Fitting a minibinder to an SRPBCC family protein

The binder covers a mostly nonpolar surface on its target, an SRPBCC family protein from a Chloroflexota bacterium. The patch consists of a helical stretch, bearing hydrophobic side chains and two arginines, and a neighbouring loop.

Target sequence: MFNFSVSTDIKCSAEQLWELLDDTEKYPDWIEVTDRMLEVAEGGLKLGAVYREYGGIPPFKGESTWNVTEFKPYSRQVHIGDDGAMTITLEILINPHDDVVTLVQNLRFKPRWWIFPMSLIMWPALMGRRGRAAIEKTQANAKAILEATAPD

Starting binder, 71 residues: SPAERDAREADRLMREFTVYLRERARKTKSENVRKDALALAAGFQRMIGKGWTAASSRVTMKYSLLALASG

This is the structural model for those sequences.
Amino acid sequence: MFNFSVSTDIKCSAEQLWELLDDTEKYPDWIEVTDRMLEVAEGGLKLGAVYREYGGIPPFKGESTWNVTEFKPYSRQVHIGDDGAMTITLEILINPHDDVVTLVQNLRFKPRWWIFPMSLIMWPALMGRRGRAAIEKTQANAKAILEATAPD
Amino acid sequence: SPAERDAREADRLMREFTVYLRERARKTKSENVRKDALALAAGFQRMIGKGWTAASSRVTMKYSLLALASG
């Protein structure tokens, strides 16, 4: 129902970005919407991996369960999240070119029926903007981490 | 009917909240609160007459206030 896309270029390899994404234990360190992990994906991400976190976009914080439903190494992942009120589809694309990779995050939110009226007001008014800003900050954090550790 | 009375109550609540939100936007020094309050007010205005329940209206108002407080 509601969606947005954010992208940034990062001076790193696809492998370096993938390694950051793979370590779900570290998500609270750089993902703006993740306050803490409740269950990590032991051994890293793979098709069918499950992890759980506490987080979200204020005022809608809570526990969510995430499942990796599409997984193309160094190129594409799809994570489906469920917090009891919404289904969230996160698509992550990694597009290398020259000495950078473009990180694209596409998000879709599908509210359940009882929250649907609220989403008609809250989403256009502020939640879409807050969600986009949170992902922009998340990408800026990843960029800072990866560019600080990458040799030039 | 009870449903029609409930919908009229929902519309009344939303009209009152819209006024409150616009007044809050006028008085605040925060650009973020002003933008959010005006956007929320526009949202409630659009929903007047659409058959909302009073319960849905009150829940949405609660989270609107929480969003302004957290923003």

The structures and outcomes here are computed predictions, and none has been measured. Each round makes one or two swaps in the baseline, the best design so far, which at first is the starting binder.

Q: Round 1 puts tyrosine in place of Ser70, on the binder's third helix. Is this predicted to strengthen or weaken binding?

A: It is predicted to weaken it greatly. Ser70 hydrogen-bonds to target Arg130, and the much longer tyrosine may be unable to do the same. The variant has no reliable modelled position on the target, so its contacts are unknown.

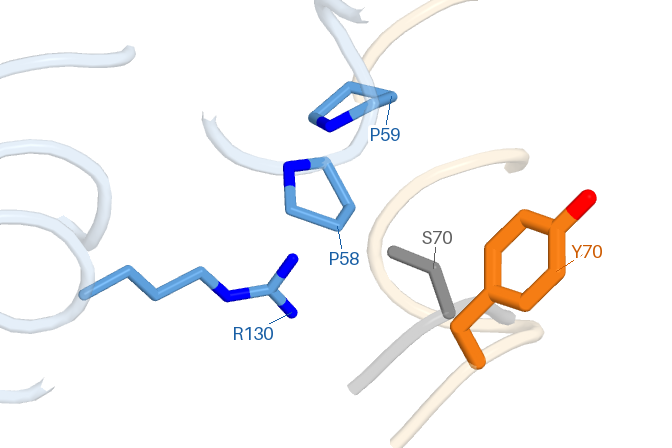
Tyrosine in place of Ser70, overlaid on the baseline pose near target Pro58, Pro59 and Arg130, with the old side chain gray, the new orange and target residues blue. These views use one predicted model apiece and draw its polar contacts as dashes; the text follows the consensus of the predictions, so the two can differ.

Q: Round 2 puts glutamate in place of Ser64 and tyrosine in place of Leu66, both on helix 3. True or false: predicted binding is looser than the baseline's.

A: True, and by a wide margin. Ser64 only grazes target Met122, while Leu66 rests against target Pro59. Added charge or bulk could disturb these nonpolar spots, but the new complex is too uncertain to show which swap matters.

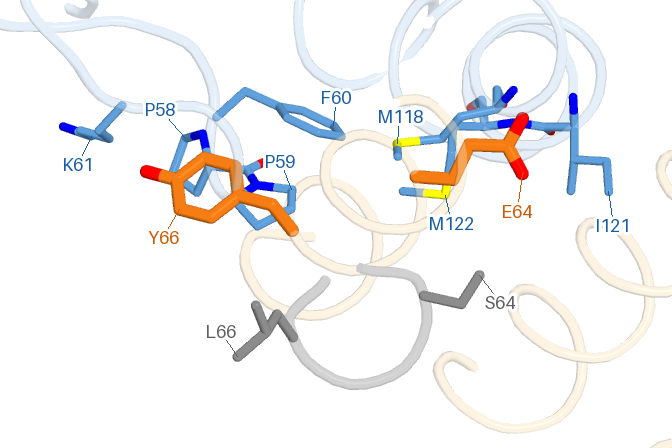
Glutamate in place of Ser64 and tyrosine in place of Leu66, overlaid on the baseline pose near target Pro59, Phe60 and Met122.

Q: Round 3 puts isoleucine in place of both Val59 and Thr60, on helix 3. Which way does predicted affinity shift?

A: Downward. Both original residues touch target Met118, and Thr60 also meets target Ile121. The variant cannot be placed with confidence; perhaps the larger side chains crowd the target's helix.

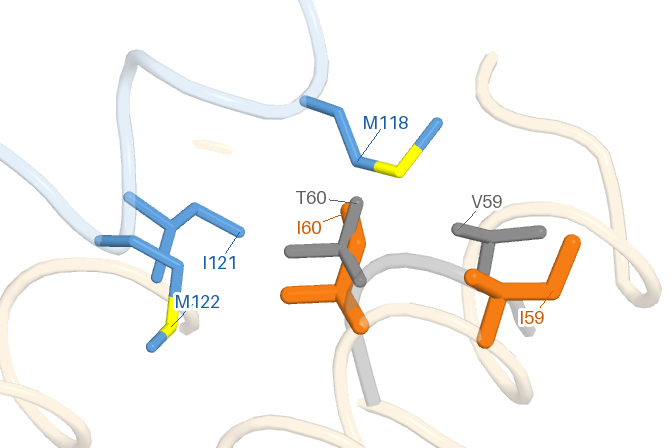
Isoleucine in place of Val59 and Thr60, with target Met118, Ile121 and Met122.

Q: Round 4 puts aspartate in place of Asn32, on helix 2, and glutamine in place of Val59. Which is expected to bind more strongly, variant or baseline?

A: The variant appears stronger and becomes the baseline. Binder position 32 makes no lasting target contact before or after, and Gln59 lies against target Met118 as valine did. Aspartate may complement the target's arginines from a distance, and glutamine can pack with its stem while its tip faces water, but the contacts do not explain the gain.

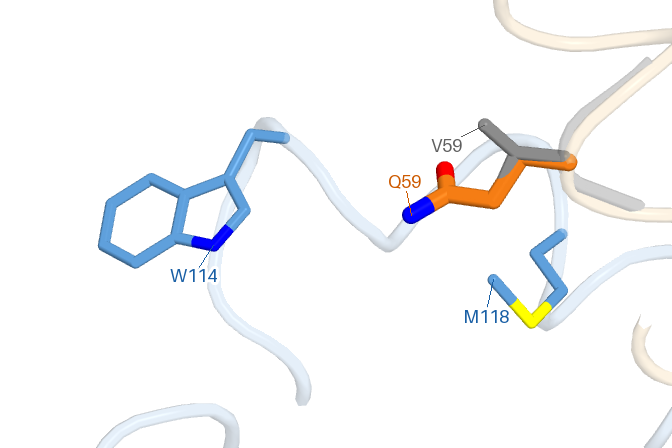
Glutamine in place of Val59, with target Trp114 and Met118.

Q: Round 5 puts glutamine in place of Asp36, on helix 2, and isoleucine in place of Tyr63, on helix 3. Is binding predicted to strengthen or weaken?

A: It is predicted to weaken sharply. Asp36 forms salt bridges with target Arg129 and Arg130, while Tyr63 spans target Pro59, Phe60 and Met118. Losing either the charge or the broad ring could explain why no dependable complex emerges.

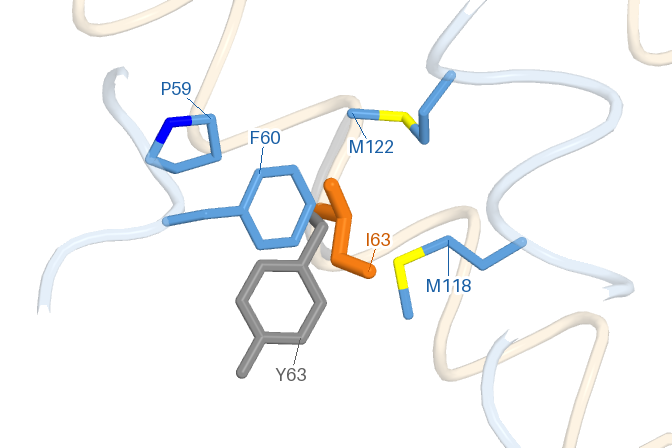
Isoleucine in place of Tyr63, overlaid on the baseline pose near target Pro59, Phe60, Met118 and Met122.

Q: Round 6 puts phenylalanine in place of Ala67, on helix 3. True or false: the variant is expected to bind less tightly than the baseline.

A: True, predicted binding is weaker. Phenylalanine keeps alanine's contacts with target Pro59 and Leu126 and its backbone hydrogen bond to Arg130, and adds packing against Met122, Ala125 and Arg130. Binder Ser70 also reaches target Pro58. However, binder Asp36 and Leu40 lose target Leu126, and binder Gln59 loses target Met118, suggesting that the ring fits at a cost to packing elsewhere.

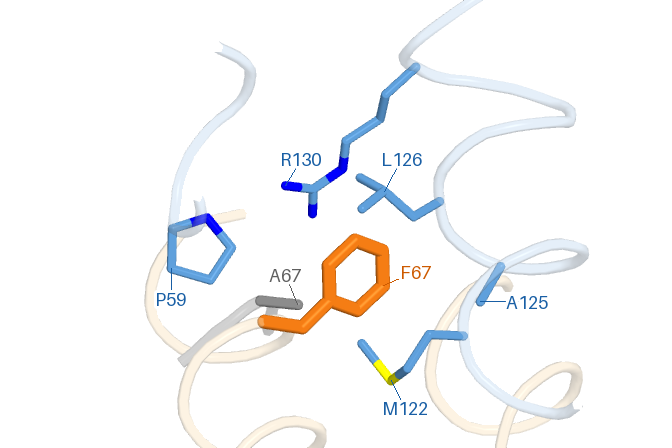
Phenylalanine in place of Ala67, with target Pro59, Met122, Ala125, Leu126 and Arg130.

Q: Round 7 puts isoleucine in place of Thr60, on its own. In which direction does computed affinity move?

A: Steeply downward. In this baseline Thr60 nestles among target Met118, Ile121 and Met122. Isoleucine leaves the binder's placement unresolved, so nonpolar neighbours do not necessarily call for a more hydrophobic side chain.

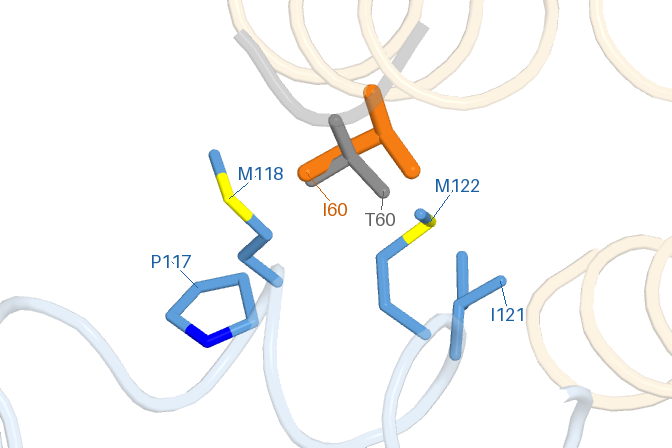
Isoleucine in place of Thr60, with target Pro117, Met118, Ile121 and Met122.

Q: Round 8 puts tryptophan in place of Thr60. How does it rank against the baseline?

A: The baseline is predicted to bind far more strongly. Threonine's fit against target Met118, Ile121 and Met122 gives way to an uncertain arrangement. Both replacements tried here are larger and lack a hydroxyl, so threonine's size, its polarity or both may matter.

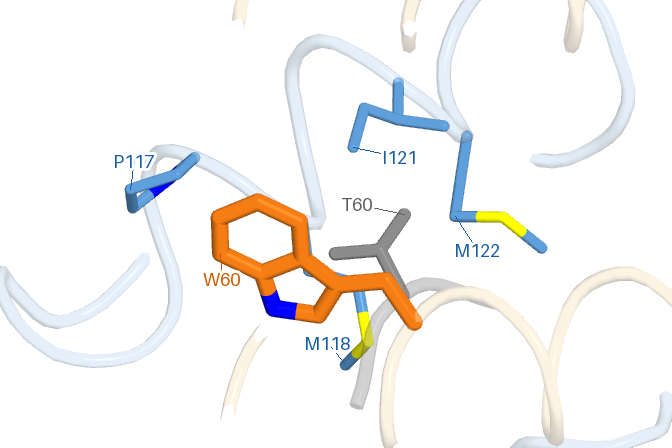
Tryptophan in place of Thr60, with target Pro117, Met118, Ile121 and Met122.

Q: Round 9 puts tyrosine in place of Asp36 and leucine in place of Ala67. Does modelled binding strengthen or weaken?

A: It weakens greatly, and the binder finds no convincing fit. Tyrosine cannot form aspartate's salt bridges to target Arg129 and Arg130, and leucine adds bulk where alanine meets target Pro59 and Leu126. Lost charge is a plausible cause, though the swaps are not separated.

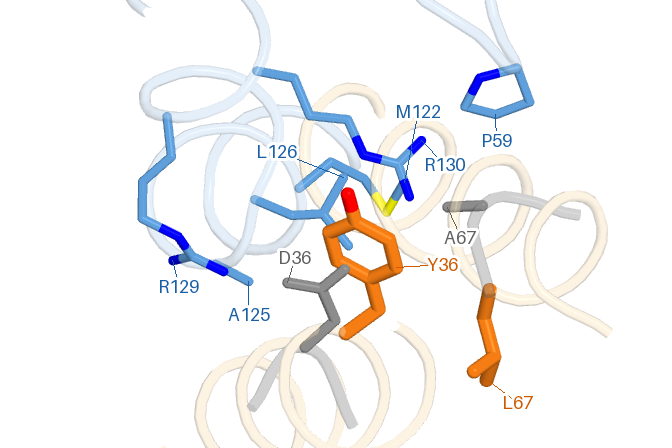
Tyrosine in place of Asp36 and leucine in place of Ala67, overlaid on the baseline pose near target Pro59, Leu126, Arg129 and Arg130.

Q: Round 10 puts phenylalanine in place of Leu40, on helix 2. True or false: predicted binding is less tight than the baseline's.

A: True, far less tight. Leu40 sits against target Ala125 and Leu126, where a rigid ring may not fit. The variant's structure is too doubtful to confirm this.

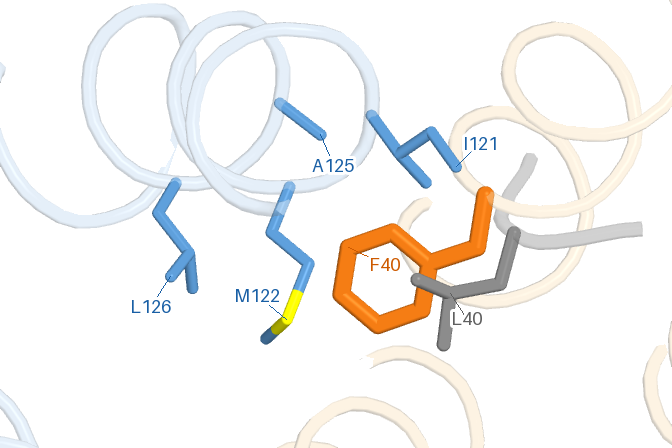
Phenylalanine in place of Leu40, with target Ile121, Met122, Ala125 and Leu126.

Q: Round 11 puts leucine in place of Ala39, on helix 2, and phenylalanine in place of Ala67. Which way is affinity expected to go?

A: Upward, and both swaps enter the baseline. Ala39 touches only target Ala125, whereas Leu39 also reaches Pro124 and Arg129. Phe67 makes the same contacts as in round 6. Binder Asp32 gains a salt bridge to target Arg129, binder Asp36 and Leu40 trade target Leu126 for Ala125 and Met122 respectively, and binder Tyr63 loses target Pro59.

Only Leu39 distinguishes this variant from that of round 6, so it accounts for the reversal, probably by extending the packing along the target's helix. Whether it needs Phe67 is untested.

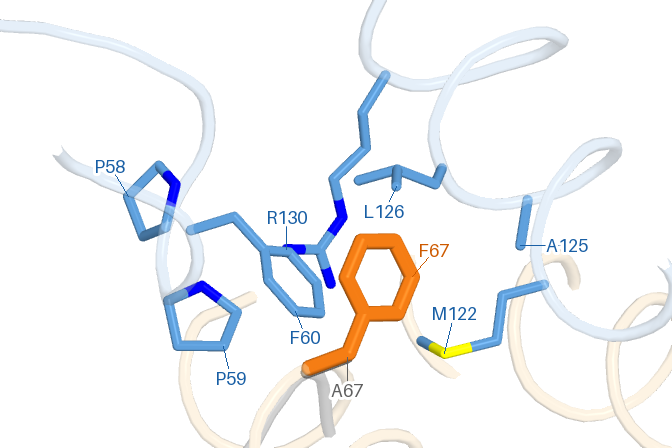
Phenylalanine in place of Ala67, with target Pro59, Phe60, Met122, Ala125, Leu126 and Arg130.

Q: Round 12 puts leucine in place of Phe67 and arginine in place of neighbouring Leu68. Which ranks higher in predicted binding, variant or baseline?

A: The baseline, by a long way. Phe67 links the target's loop at Pro59 to its helical stretch, while Leu68 just brushes target Arg130. Leucine may underfill the ring's space, and arginine may repel Arg130, but there is no trustworthy complex to inspect.

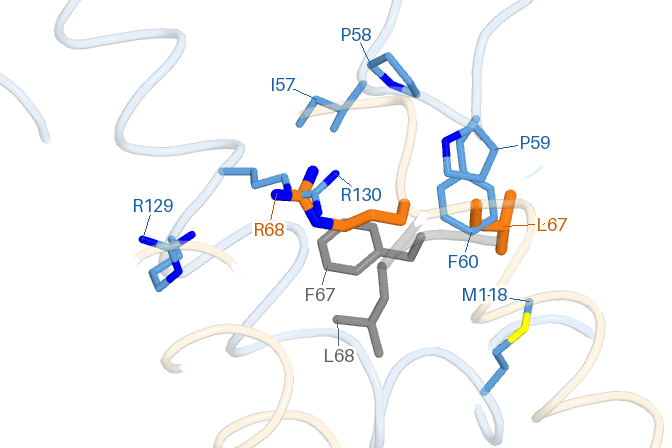
Leucine in place of Phe67 and arginine in place of Leu68, overlaid on the baseline pose near target Pro59, Arg129 and Arg130.

Q: Round 13 puts lysine in place of Ser64. Is this predicted to strengthen or weaken binding?

A: It is predicted to weaken it severely, leaving the binding geometry in doubt. Ser64 hardly meets target Met122, yet lysine here and glutamate in round 2 both accompany large losses. The spot may be ill suited to long side chains of either charge.

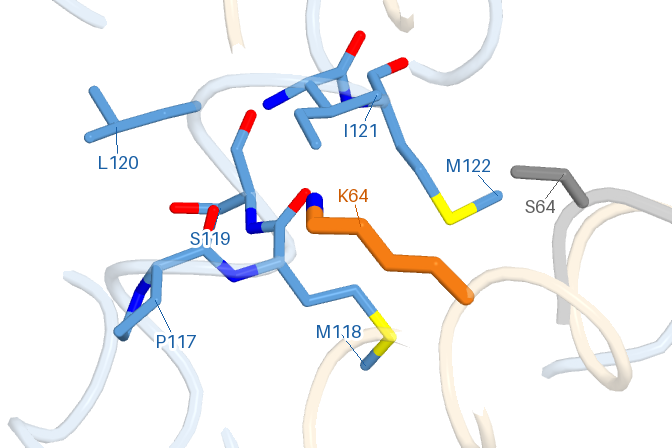
Lysine in place of Ser64, overlaid on the baseline pose near target Met118, Ile121 and Met122.

Q: Round 14 puts methionine in place of Tyr63. True or false: modelled binding is weaker than the baseline's.

A: True. Methionine keeps tyrosine's contacts with target Phe60 and Met118 but loses Met122. A slender chain probably covers this hydrophobic patch less well than a ring.

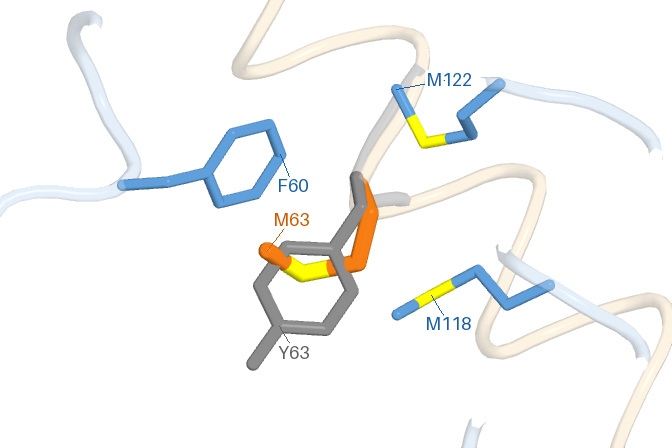
Methionine in place of Tyr63, with target Phe60, Met118 and Met122.

Q: Round 15 puts glutamine in place of Met47, on helix 2. In which direction does predicted affinity shift?

A: Upward, so Gln47 joins the baseline. Both side chains lie against target Leu120 and Ile121, and binder Arg46 actually loses a hydrogen bond to the backbone of target Leu120. The contacts leave the gain unexplained, though a polar tip might suit a partly exposed site.

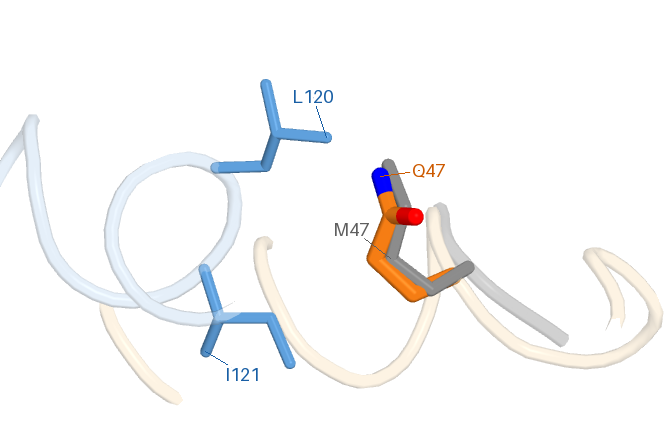
Glutamine in place of Met47, with target Leu120 and Ile121.

Q: Round 16 puts aspartate in place of Lys35, on helix 2, and leucine in place of Gln47. Which is expected to bind more strongly, variant or baseline?

A: The baseline appears much stronger. Lys35 packs against target Arg129 despite their like charges, and Gln47 meets target Leu120 and Ile121. Aspartate may sacrifice that packing, or branched leucine may fit poorly. With the variant's position unsettled, neither swap can be singled out.

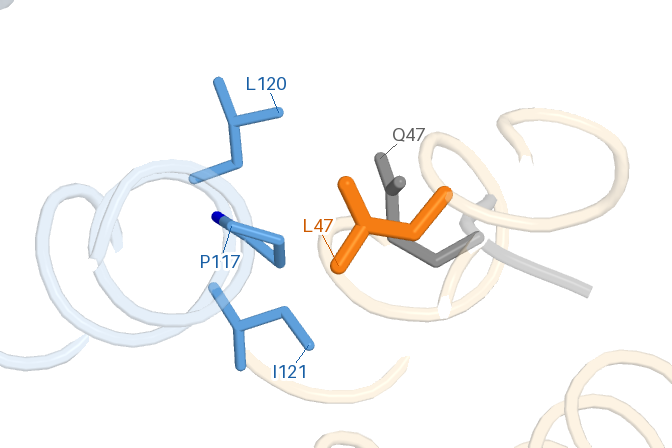
Leucine in place of Gln47, with target Pro117, Leu120 and Ile121.

The best design overall comes from round 15 and is predicted to bind far better than the start. It carries Asp32, Leu39, Gln47, Gln59 and Phe67.

Final sequence: SPAERDAREADRLMREFTVYLRERARKTKSEDVRKDALLLAAGFQRQIGKGWTAASSRQTMKYSLLFLASG

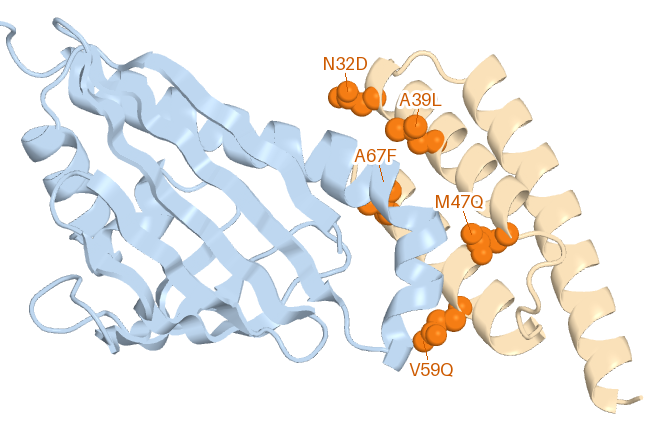
The final complex, with the target pale blue, the binder pale orange and side chains changed from the start as orange spheres.

Against this target, the predictions favor two binder helices that combine close nonpolar packing with acidic side chains. On helix 2, that means Asp36 facing target Arg129 and Arg130, Asp32 also pairing with Arg129, and leucines at 39 and 40 around target Ala125. Binder Phe44 and Trp52, never varied, cover target Ile121. On helix 3, rings at 63 and 67 span the target's loop and helical stretch, although Phe67 is favored only alongside Leu39. Glutamine is preferred to methionine at binder position 47 and is accommodated at 59.

The predictions also favor keeping small hydroxyl-bearing residues at binder positions 60, 64 and 70. They argue against bulk at those sites, phenylalanine at 40, loss of the ring at 63 and, judging only from paired swaps, removal of the negative charge at 36.